Variants of a minibinder against the putative metal-dependent hydrolase BEH_09235

The target was the bacterial putative metal-dependent hydrolase BEH_09235.

Target sequence: MERRYPIGTFVKPSTFTQEDKKSYIDEIKNLPERLTKAVESLEERALDKAYRDGGWTIRQVVHHVADSHMNSFIRFKLALTEENPTIRPYDEGKWAELPDYKADVHESLLLLQALHRRWVTLLERMTEEDYGRTFRHPETEETLTLYEALALYAWHGNHHLAHVNIVGEK

Starting binder sequence: GKPIRDYPVEELLALARSRAANGEPILAYANLFEYYVPALPRERTELRALFKEVRPLLTPEERKEGRERARAAEPGADYAMDAQ

Modelled complex:
């Protein structure tokens, strides 16, 4: 099994549908509970195991998901209040080496619970026109619609949940 | 060759620098997106630094062409940096 991309790489959705939007929102809504369950099923020692050689430990993965989804929530709000704003990218590799990534994973799991509740409140009330709004990523120089970002971050959460499950399976 | 994921990052970085220096900066830029997909987190830091070196060698239109080449070679390559 490919450990790097256990659920495959992200593939941009081709069309907007209400059914898919609801599915993506449900995935985001449920991620904090699913991630908490997966992490709590592991022995403490397993948190410091990498999901692949040279990859992040599960502890780093959990803190990374929190950082990534905080950035995403801000990007949604910027795109809803500005015209095609340029977002600030961050060096996820360097962030994962900061001292707070050694902290108790429950700090980031708790953060994700509150963050995702607010995020879902926003996502559920956005109109189809709102999902057409964009932000610009300066490193790739691409714009993403908020619908594409919705799909991307539904995938992203499931992607890292799968990393946790790989370590749990062995 | 072997798949990009099987090469040491130092070899991939050297190739990209060589292509940029030898009049192939669009290909160098495309390769950086492709390399980013399989890269380990610490390797992505090195790739981001090289993006900063290569990007100014290209016009906006040339950078767009490089992203399109990368997407054709590896679906999702250009979104890997977005989903950090």
């Amino acid at each position: 099994m490919e450990r790097r991309y256990p659920i495959g790489t992200f593939v941009k959705p081709s069309t907007f549908t209400q059914e898919d939007k609801k599915s993506y929102i449900d995935e985001i809504k449920n991620l904090p509970e699913r991630l908490t369950k997966a992490v709590e099923s592991l022995e403490e020692r397993a948190l410091d195991k990498a999901y692949r050689d040279g990859g992040w430990t599960i502890r780093q993965v959990v803190h990374h998901v929190a950082d990534s989804h905080m950035n995403s929530f801000i990007r949604f709000k910027l795109a809803l209040t500005e015209e095609n704003p340029t977002i600030r990218p961050y060096d996820e590799g360097k962030w994962a080496e900061l001292p707070d990534y050694k902290a108790d994973v429950h700090e980031s799991l708790l953060l994700l619970q509150a963050l995702h509740r607010r995020w879902v409140t926003l996502l559920e009330r956005m109109t189809e026109e709102d999902y057409g709004r964009t932000f610009r990523h300066p490193e790739t120089e691409e714009t993403l619609t908020l619908y594409e970002a919705l799909a991307l971050y539904a995938w992203h959460g499931n992607h890292h949940l799968a990393h946790v499950n790989i370590v749990g399976e062995k | 060759g072997k798949p990009i994921r099987d090469y040491p990052v130092e070899e991939l970085l050297a190739l990209a620098r060589s292509r940029a220096a030898n009049g192939e900066p669009i290909l160098a830029y495309a390769n950086l997106f492709e390399y980013y997909v399989p890269a380990l987190p610490r390797e992505r830091t090195e790739l981001r630094a090289l993006f900063k070196e290569v990007r100014p060698l290209l016009t906006p239109e040339e950078r767009k062409e490089g992203r399109e080449r990368a997407r054709a070679a590896e679906p999702g390559a250009d979104y890997a940096m977005d989903a950090q």

All structures and binding outcomes described here were predicted by computation, and none was measured.

By the model's reckoning, the R63->Y + E74->S variant was a weaker binder than the starting design. In the binder's fourth helix, R63 had formed a salt bridge with target E141, while binder loop residue E74 had no stable partner on the target. The variant could not be placed reliably, so its contacts were unknown. Losing a positive charge beside E141 was a plausible cause, though the edits were not tested separately. Neither was kept.

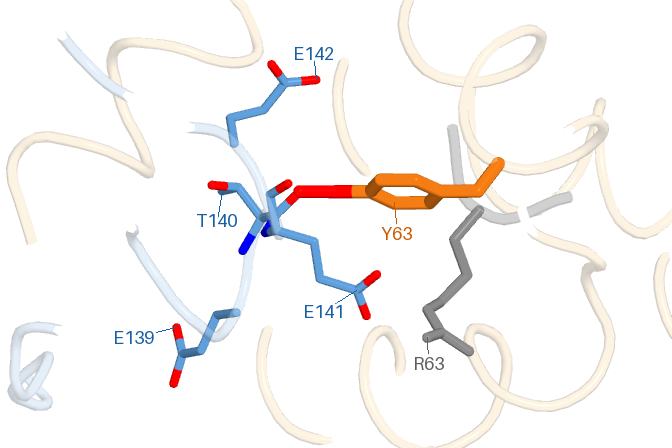
R63->Y near target E139, T140, E141 and E142, with the old side chain in gray, the new one in orange and target residues in blue. In every panel, a dashed line is a polar contact in that particular model; the text goes by what most predictions agree on, which may be fewer bonds.

Per the model, D82->I probably boosted affinity for the target, and the edit was carried forward. The aspartate, in the binder's fifth helix, had hydrogen bonded to target H137. Isoleucine gave up that bond but nestled against target H137, T140, E142 and L144, suggesting that this patch suited a branched nonpolar side chain better than a charged one. The binder's tail also rearranged its hydrogen bonds, with the backbone of Q84 now bonding to target R75 and Y90.

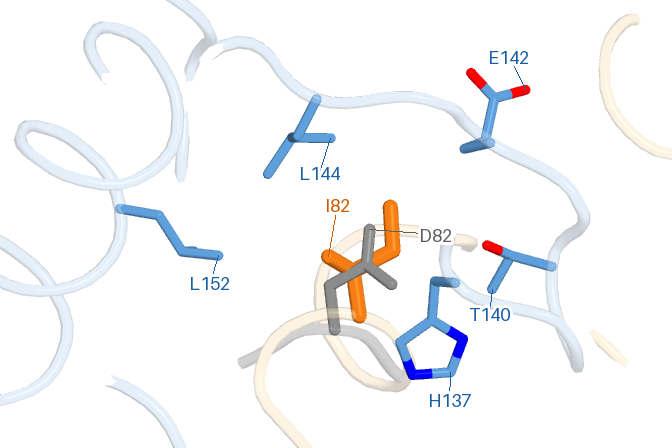
D82->I among target H137, T140, E142, L144 and L152.

With D78->V added, predicted engagement with the target likely intensified by a large margin, making this the best design so far. The aspartate, in the loop before the binder's fifth helix, had held a negative charge close to target E142. Valine rested against target T140 and E142 instead, so the edit appeared to replace repulsion with useful packing.

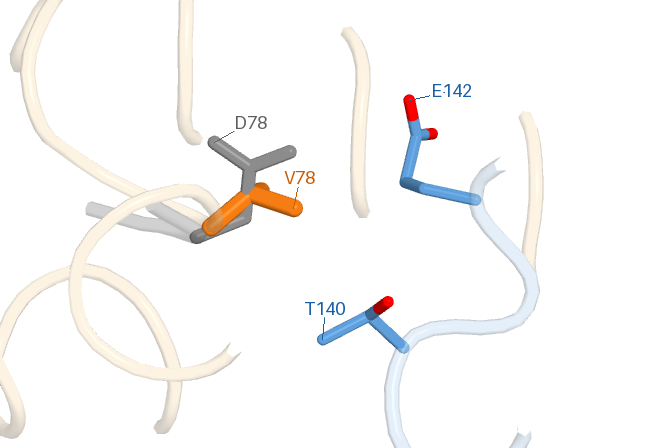
D78->V beside target T140 and E142.

The model rated the Y36->W + E74->R variant about as good a binder as the best design so far, and it was not kept. Y36, in the binder's second helix, had hydrogen bonded to target E92, which tryptophan only grazed. Binder position 74 stayed peripheral, brushing target T9 as glutamate and target M1 as arginine. The tyrosine's bond seemed dispensable, at least in this pairing.

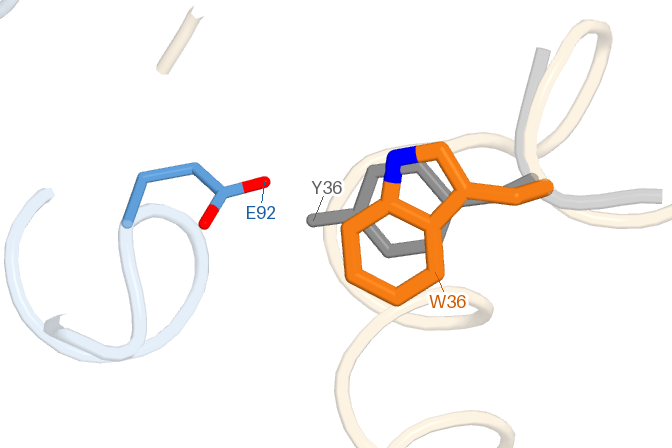
Y36->W beside target E92.

According to the model, R48->E probably lowered affinity relative to the best design so far. From the binder's third helix, R48 had formed salt bridges with target E92 and E139 and hydrogen bonded to the backbone of target Y90. Glutamate lost these and put a negative charge near target D91, presumably a poor match for such acidic surroundings. The arginine stayed.

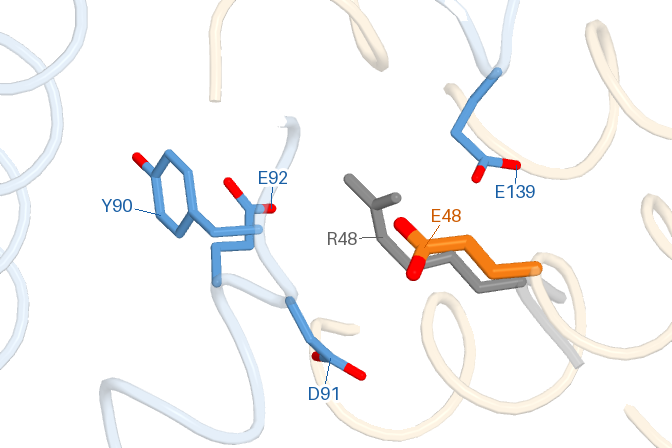
R48->E among target Y90, D91, E92 and E139.

The P38->H + F51->V variant's modelled engagement with the target likely strengthened, and both edits joined the best design so far. At the end of the binder's second helix, P38 had lain against target R4 and made a backbone hydrogen bond to target R52. Histidine still lay against R4 and now bonded to it through both side chain and backbone. In the third helix, F51 had no lasting target contact, and valine only skimmed target E139. The new bonds offered the more obvious explanation, but neither edit was tested alone.

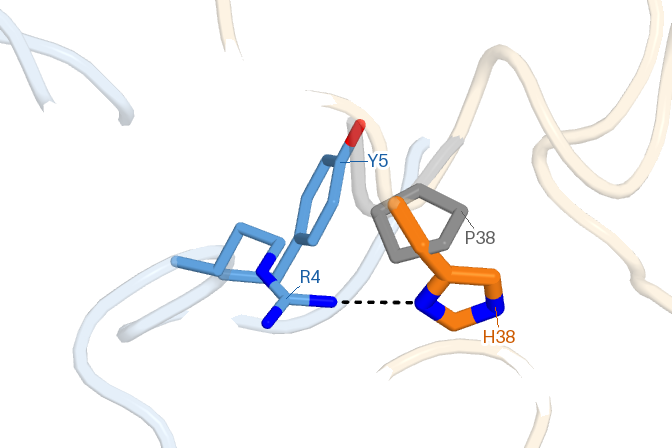
P38->H beside target R4 and Y5.

By the model's estimate, the R55->K variant bound about as well as the best design so far. R55, in the binder's third helix, had leaned on target E141 and hydrogen bonded to the backbone of target E139. Lysine did both and also reached the backbone of target P138. Either long, positive side chain appeared to serve, and arginine was retained.

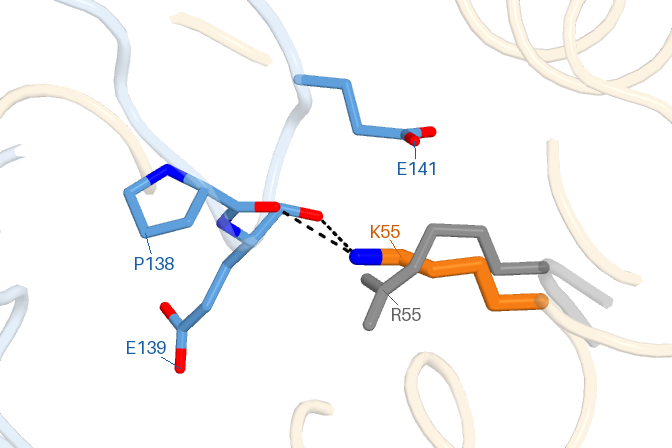
R55->K near target P138, E139 and E141.

Per the model, P41->I + R63->K probably cut affinity sharply, and the pair was dropped. P41, at the start of the binder's third helix, had sat against target W56, and binder R63 had paired with target E141. No dependable bound structure emerged for the variant, so contacts could not explain the result. Lysine preserved the positive charge, which suggested that shape mattered at one or both positions.

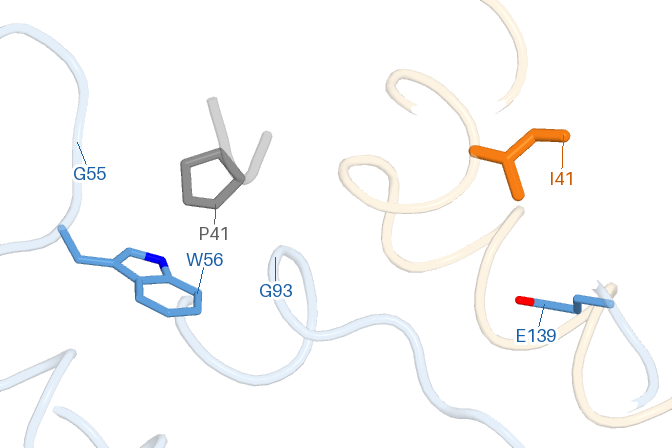
P41->I, with the variant laid onto the earlier design's pose, near target G55, W56, G93 and E139.

Predicted engagement likely faded with R5->H + R67->M, and neither edit was kept. R67, in the binder's fourth helix, had formed salt bridges with target E141 and E142 and hydrogen bonded to the backbone of target T140. Uncharged methionine merely rested on T140. Near the binder's N-terminus, histidine at position 5 touched target R4, where arginine had made no consistent contact. The lost salt bridges seemed the likelier cause, though the pairing left that open.

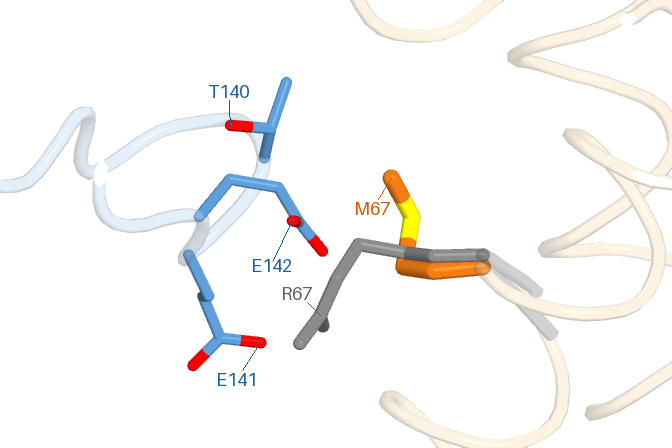
R67->M beside target T140, E141 and E142.

The model judged the T45->D variant a weaker binder than the best design so far. T45, in the binder's third helix, had hydrogen bonded to target D91 and fitted against both D91 and target K94. Aspartate still touched K94 but set its charge beside D91, and that repulsion plausibly outweighed any attraction to the lysine. Threonine was retained.

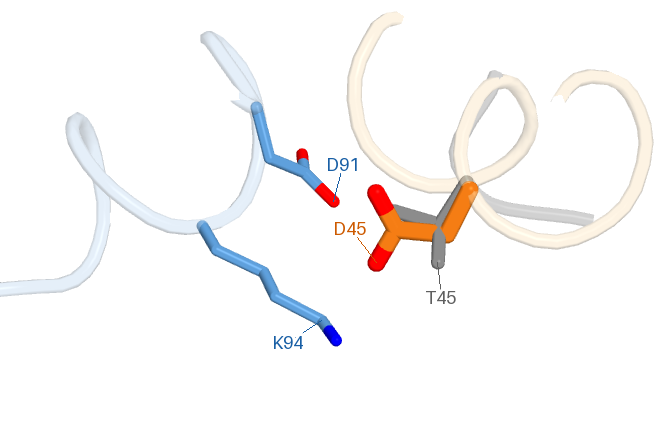
T45->D beside target D91 and K94.

In the prediction, V37->L + T45->Y probably left affinity unchanged, and the pair was not adopted. In the binder's second helix, leucine preserved valine's contacts with target Y5 and extended to target T9. Tyrosine at binder position 45 lay against target D91 and K94 without threonine's hydrogen bond. This suggested that aspartate had suffered there more from its charge than from the missing bond.

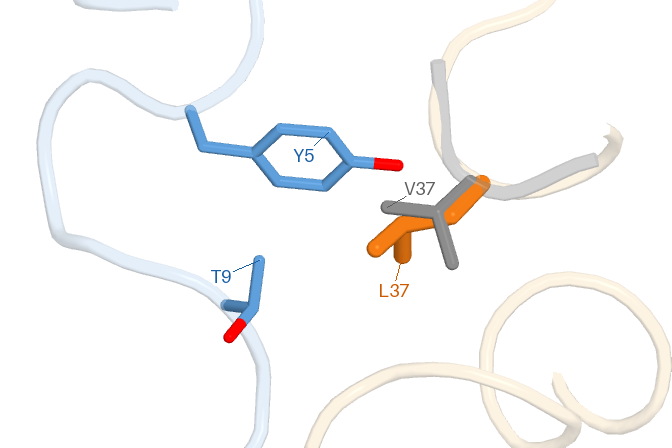
V37->L near target Y5 and T9.

The Q84->H variant's computed engagement with the target likely remained steady, and glutamine stayed. At the binder's C-terminus, histidine traded a side-chain hydrogen bond with target Y90 for one with target E92. The backbone bonds to target R75 and Y90 survived, as did the packing against Y90 and E92, which may explain why the swap mattered little.

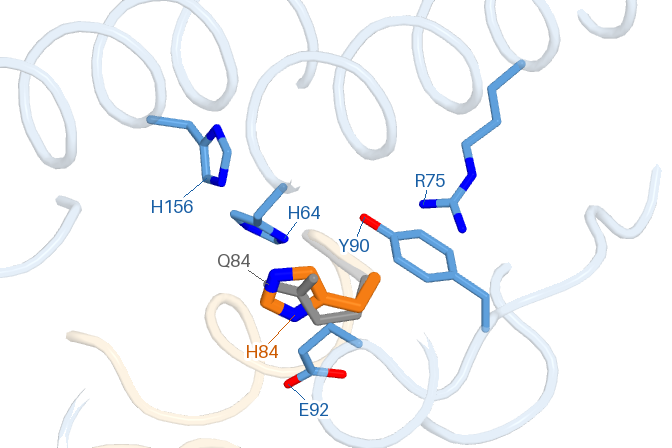
Q84->H among target H64, R75, Y90, E92 and H156.

By the model's reckoning, the G76->A variant roughly matched the best design so far, and it was set aside. This glycine, in the loop after the binder's fourth helix, had made only glancing contact with target T9 and F10. Alanine settled against T9, while binder R67 lost its packing against target E141. These small changes may have cancelled out or simply counted for little.

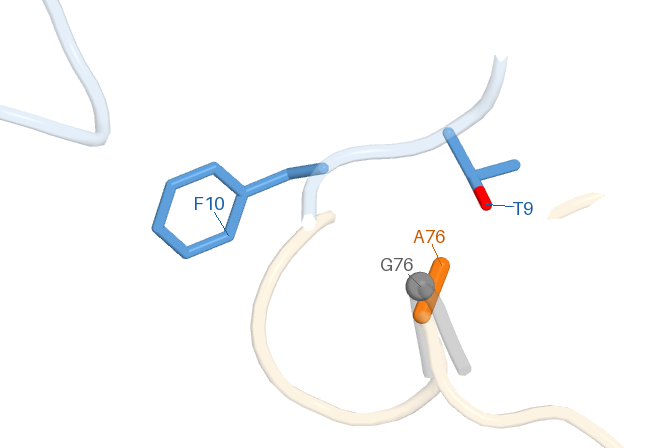
G76->A beside target T9 and F10.

R48->E was tried again, now in the design carrying H38 and V51, and per the model it probably lowered affinity greatly. The binder lost its salt bridge to target E139 and the arginine's bond to the backbone of target Y90, and glutamate again faced target D91. As before, binder Y36 also lost its bond to target E92. The repeat supported a need for positive charge here, and R48 was kept.

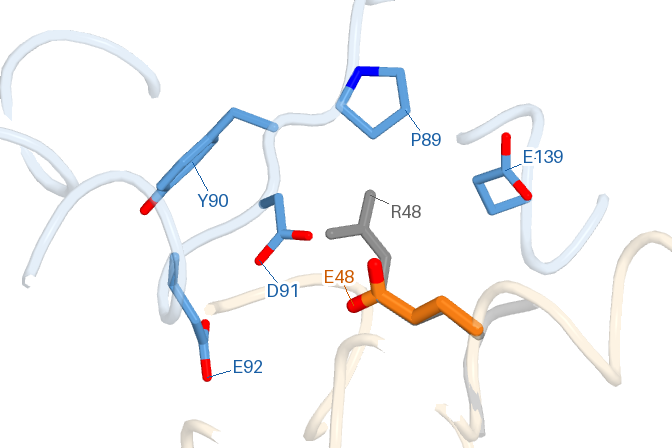
R48->E among target P89, Y90, D91, E92 and E139.

With R44->H + Q84->Y, modelled engagement likely weakened, and both edits were dropped. In the binder's third helix, R44 had formed a salt bridge with target E92, which histidine replaced with a hydrogen bond and close contact. At the binder's C-terminus, tyrosine reached target W56, H64, H159 and H160 but gave up glutamine's packing against target Y90. Either the lost charge pair or the altered tail could have been responsible.

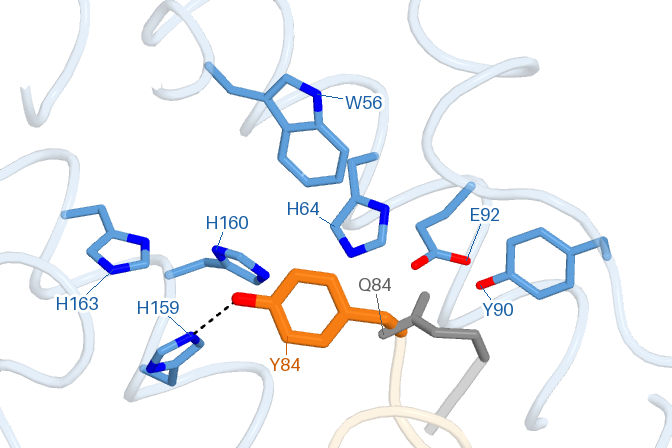
Q84->Y among target W56, H64, Y90, E92, H159, H160 and H163.

The model ranked the Y29->R variant as a weaker binder than the best design so far, so tyrosine stayed. From the binder's second helix, Y29 had scarcely reached target E139 and E141. Arginine gained a salt bridge with E141 and a bond to the backbone of target T140. However, binder R67 lost its own bridge to E141, and binder Q84 lost its backbone pairing with target Y90. The new arginine may have competed for a partner that was already engaged.

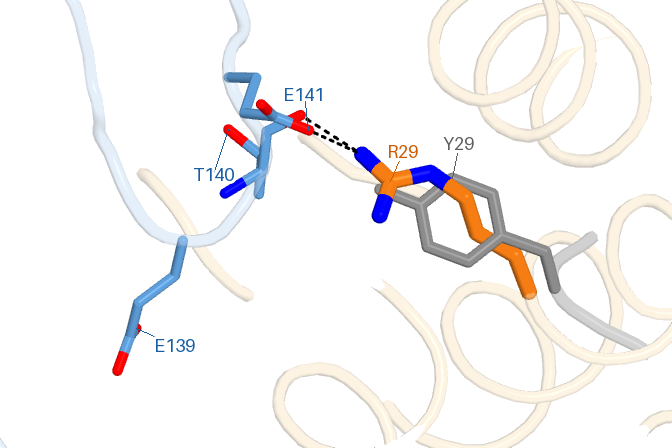
Y29->R near target E139, T140 and E141.

Per the model, P41->W probably reduced affinity steeply, and it was not kept. Tryptophan met target W56 just as proline had, so the local contact did not explain the drop, although binder Q84 lost its hold on target Y90. Since the variant containing P41->I had also fared much worse, proline's compact, rigid ring may have helped seat the start of the binder's third helix.

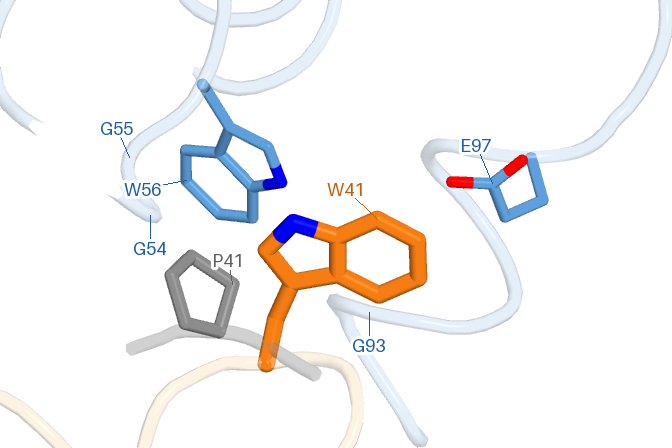
P41->W near target G54, G55, W56, G93 and E97.

The best design overall carried P38->H + F51->V + D78->V + D82->I and was predicted to bind far better than the starting design, with a confidently modelled interface.

Final binder sequence: GKPIRDYPVEELLALARSRAANGEPILAYANLFEYYVHALPRERTELRALVKEVRPLLTPEERKEGRERARAAEPGAVYAMIAQ

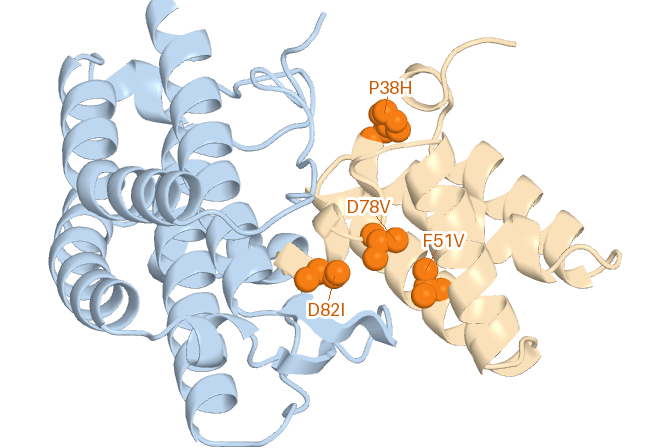
The whole final complex, with the target in pale blue, the binder in pale orange and the side chains that differ from the start as orange spheres.

The predictions favored a binder that met this target's acidic surface with positive or nonpolar side chains. The clearest gains came from branched nonpolar residues in place of aspartate: valine at binder position 78, against target T140 and E142, and isoleucine at 82, which also reached target H137 and L144. Arginine was favored at binder position 48, facing target D91 and E139, and, on the evidence of paired edits, at 63 and 67 beside target E141 and at 44 beside target E92. Binder position 55 accepted arginine or lysine.

Elsewhere the predictions favored proline at binder position 41 against target W56, and histidine at 38 against target R4 together with valine at 51. They accepted an uncharged threonine or tyrosine at binder position 45, and glutamine or histidine at 84 with its backbone bonded to target R75 and Y90. They disfavored acidic side chains at binder positions 45, 48, 78 and 82, bulky replacements for P41, and an extra arginine at 29, where target E141 already had partners.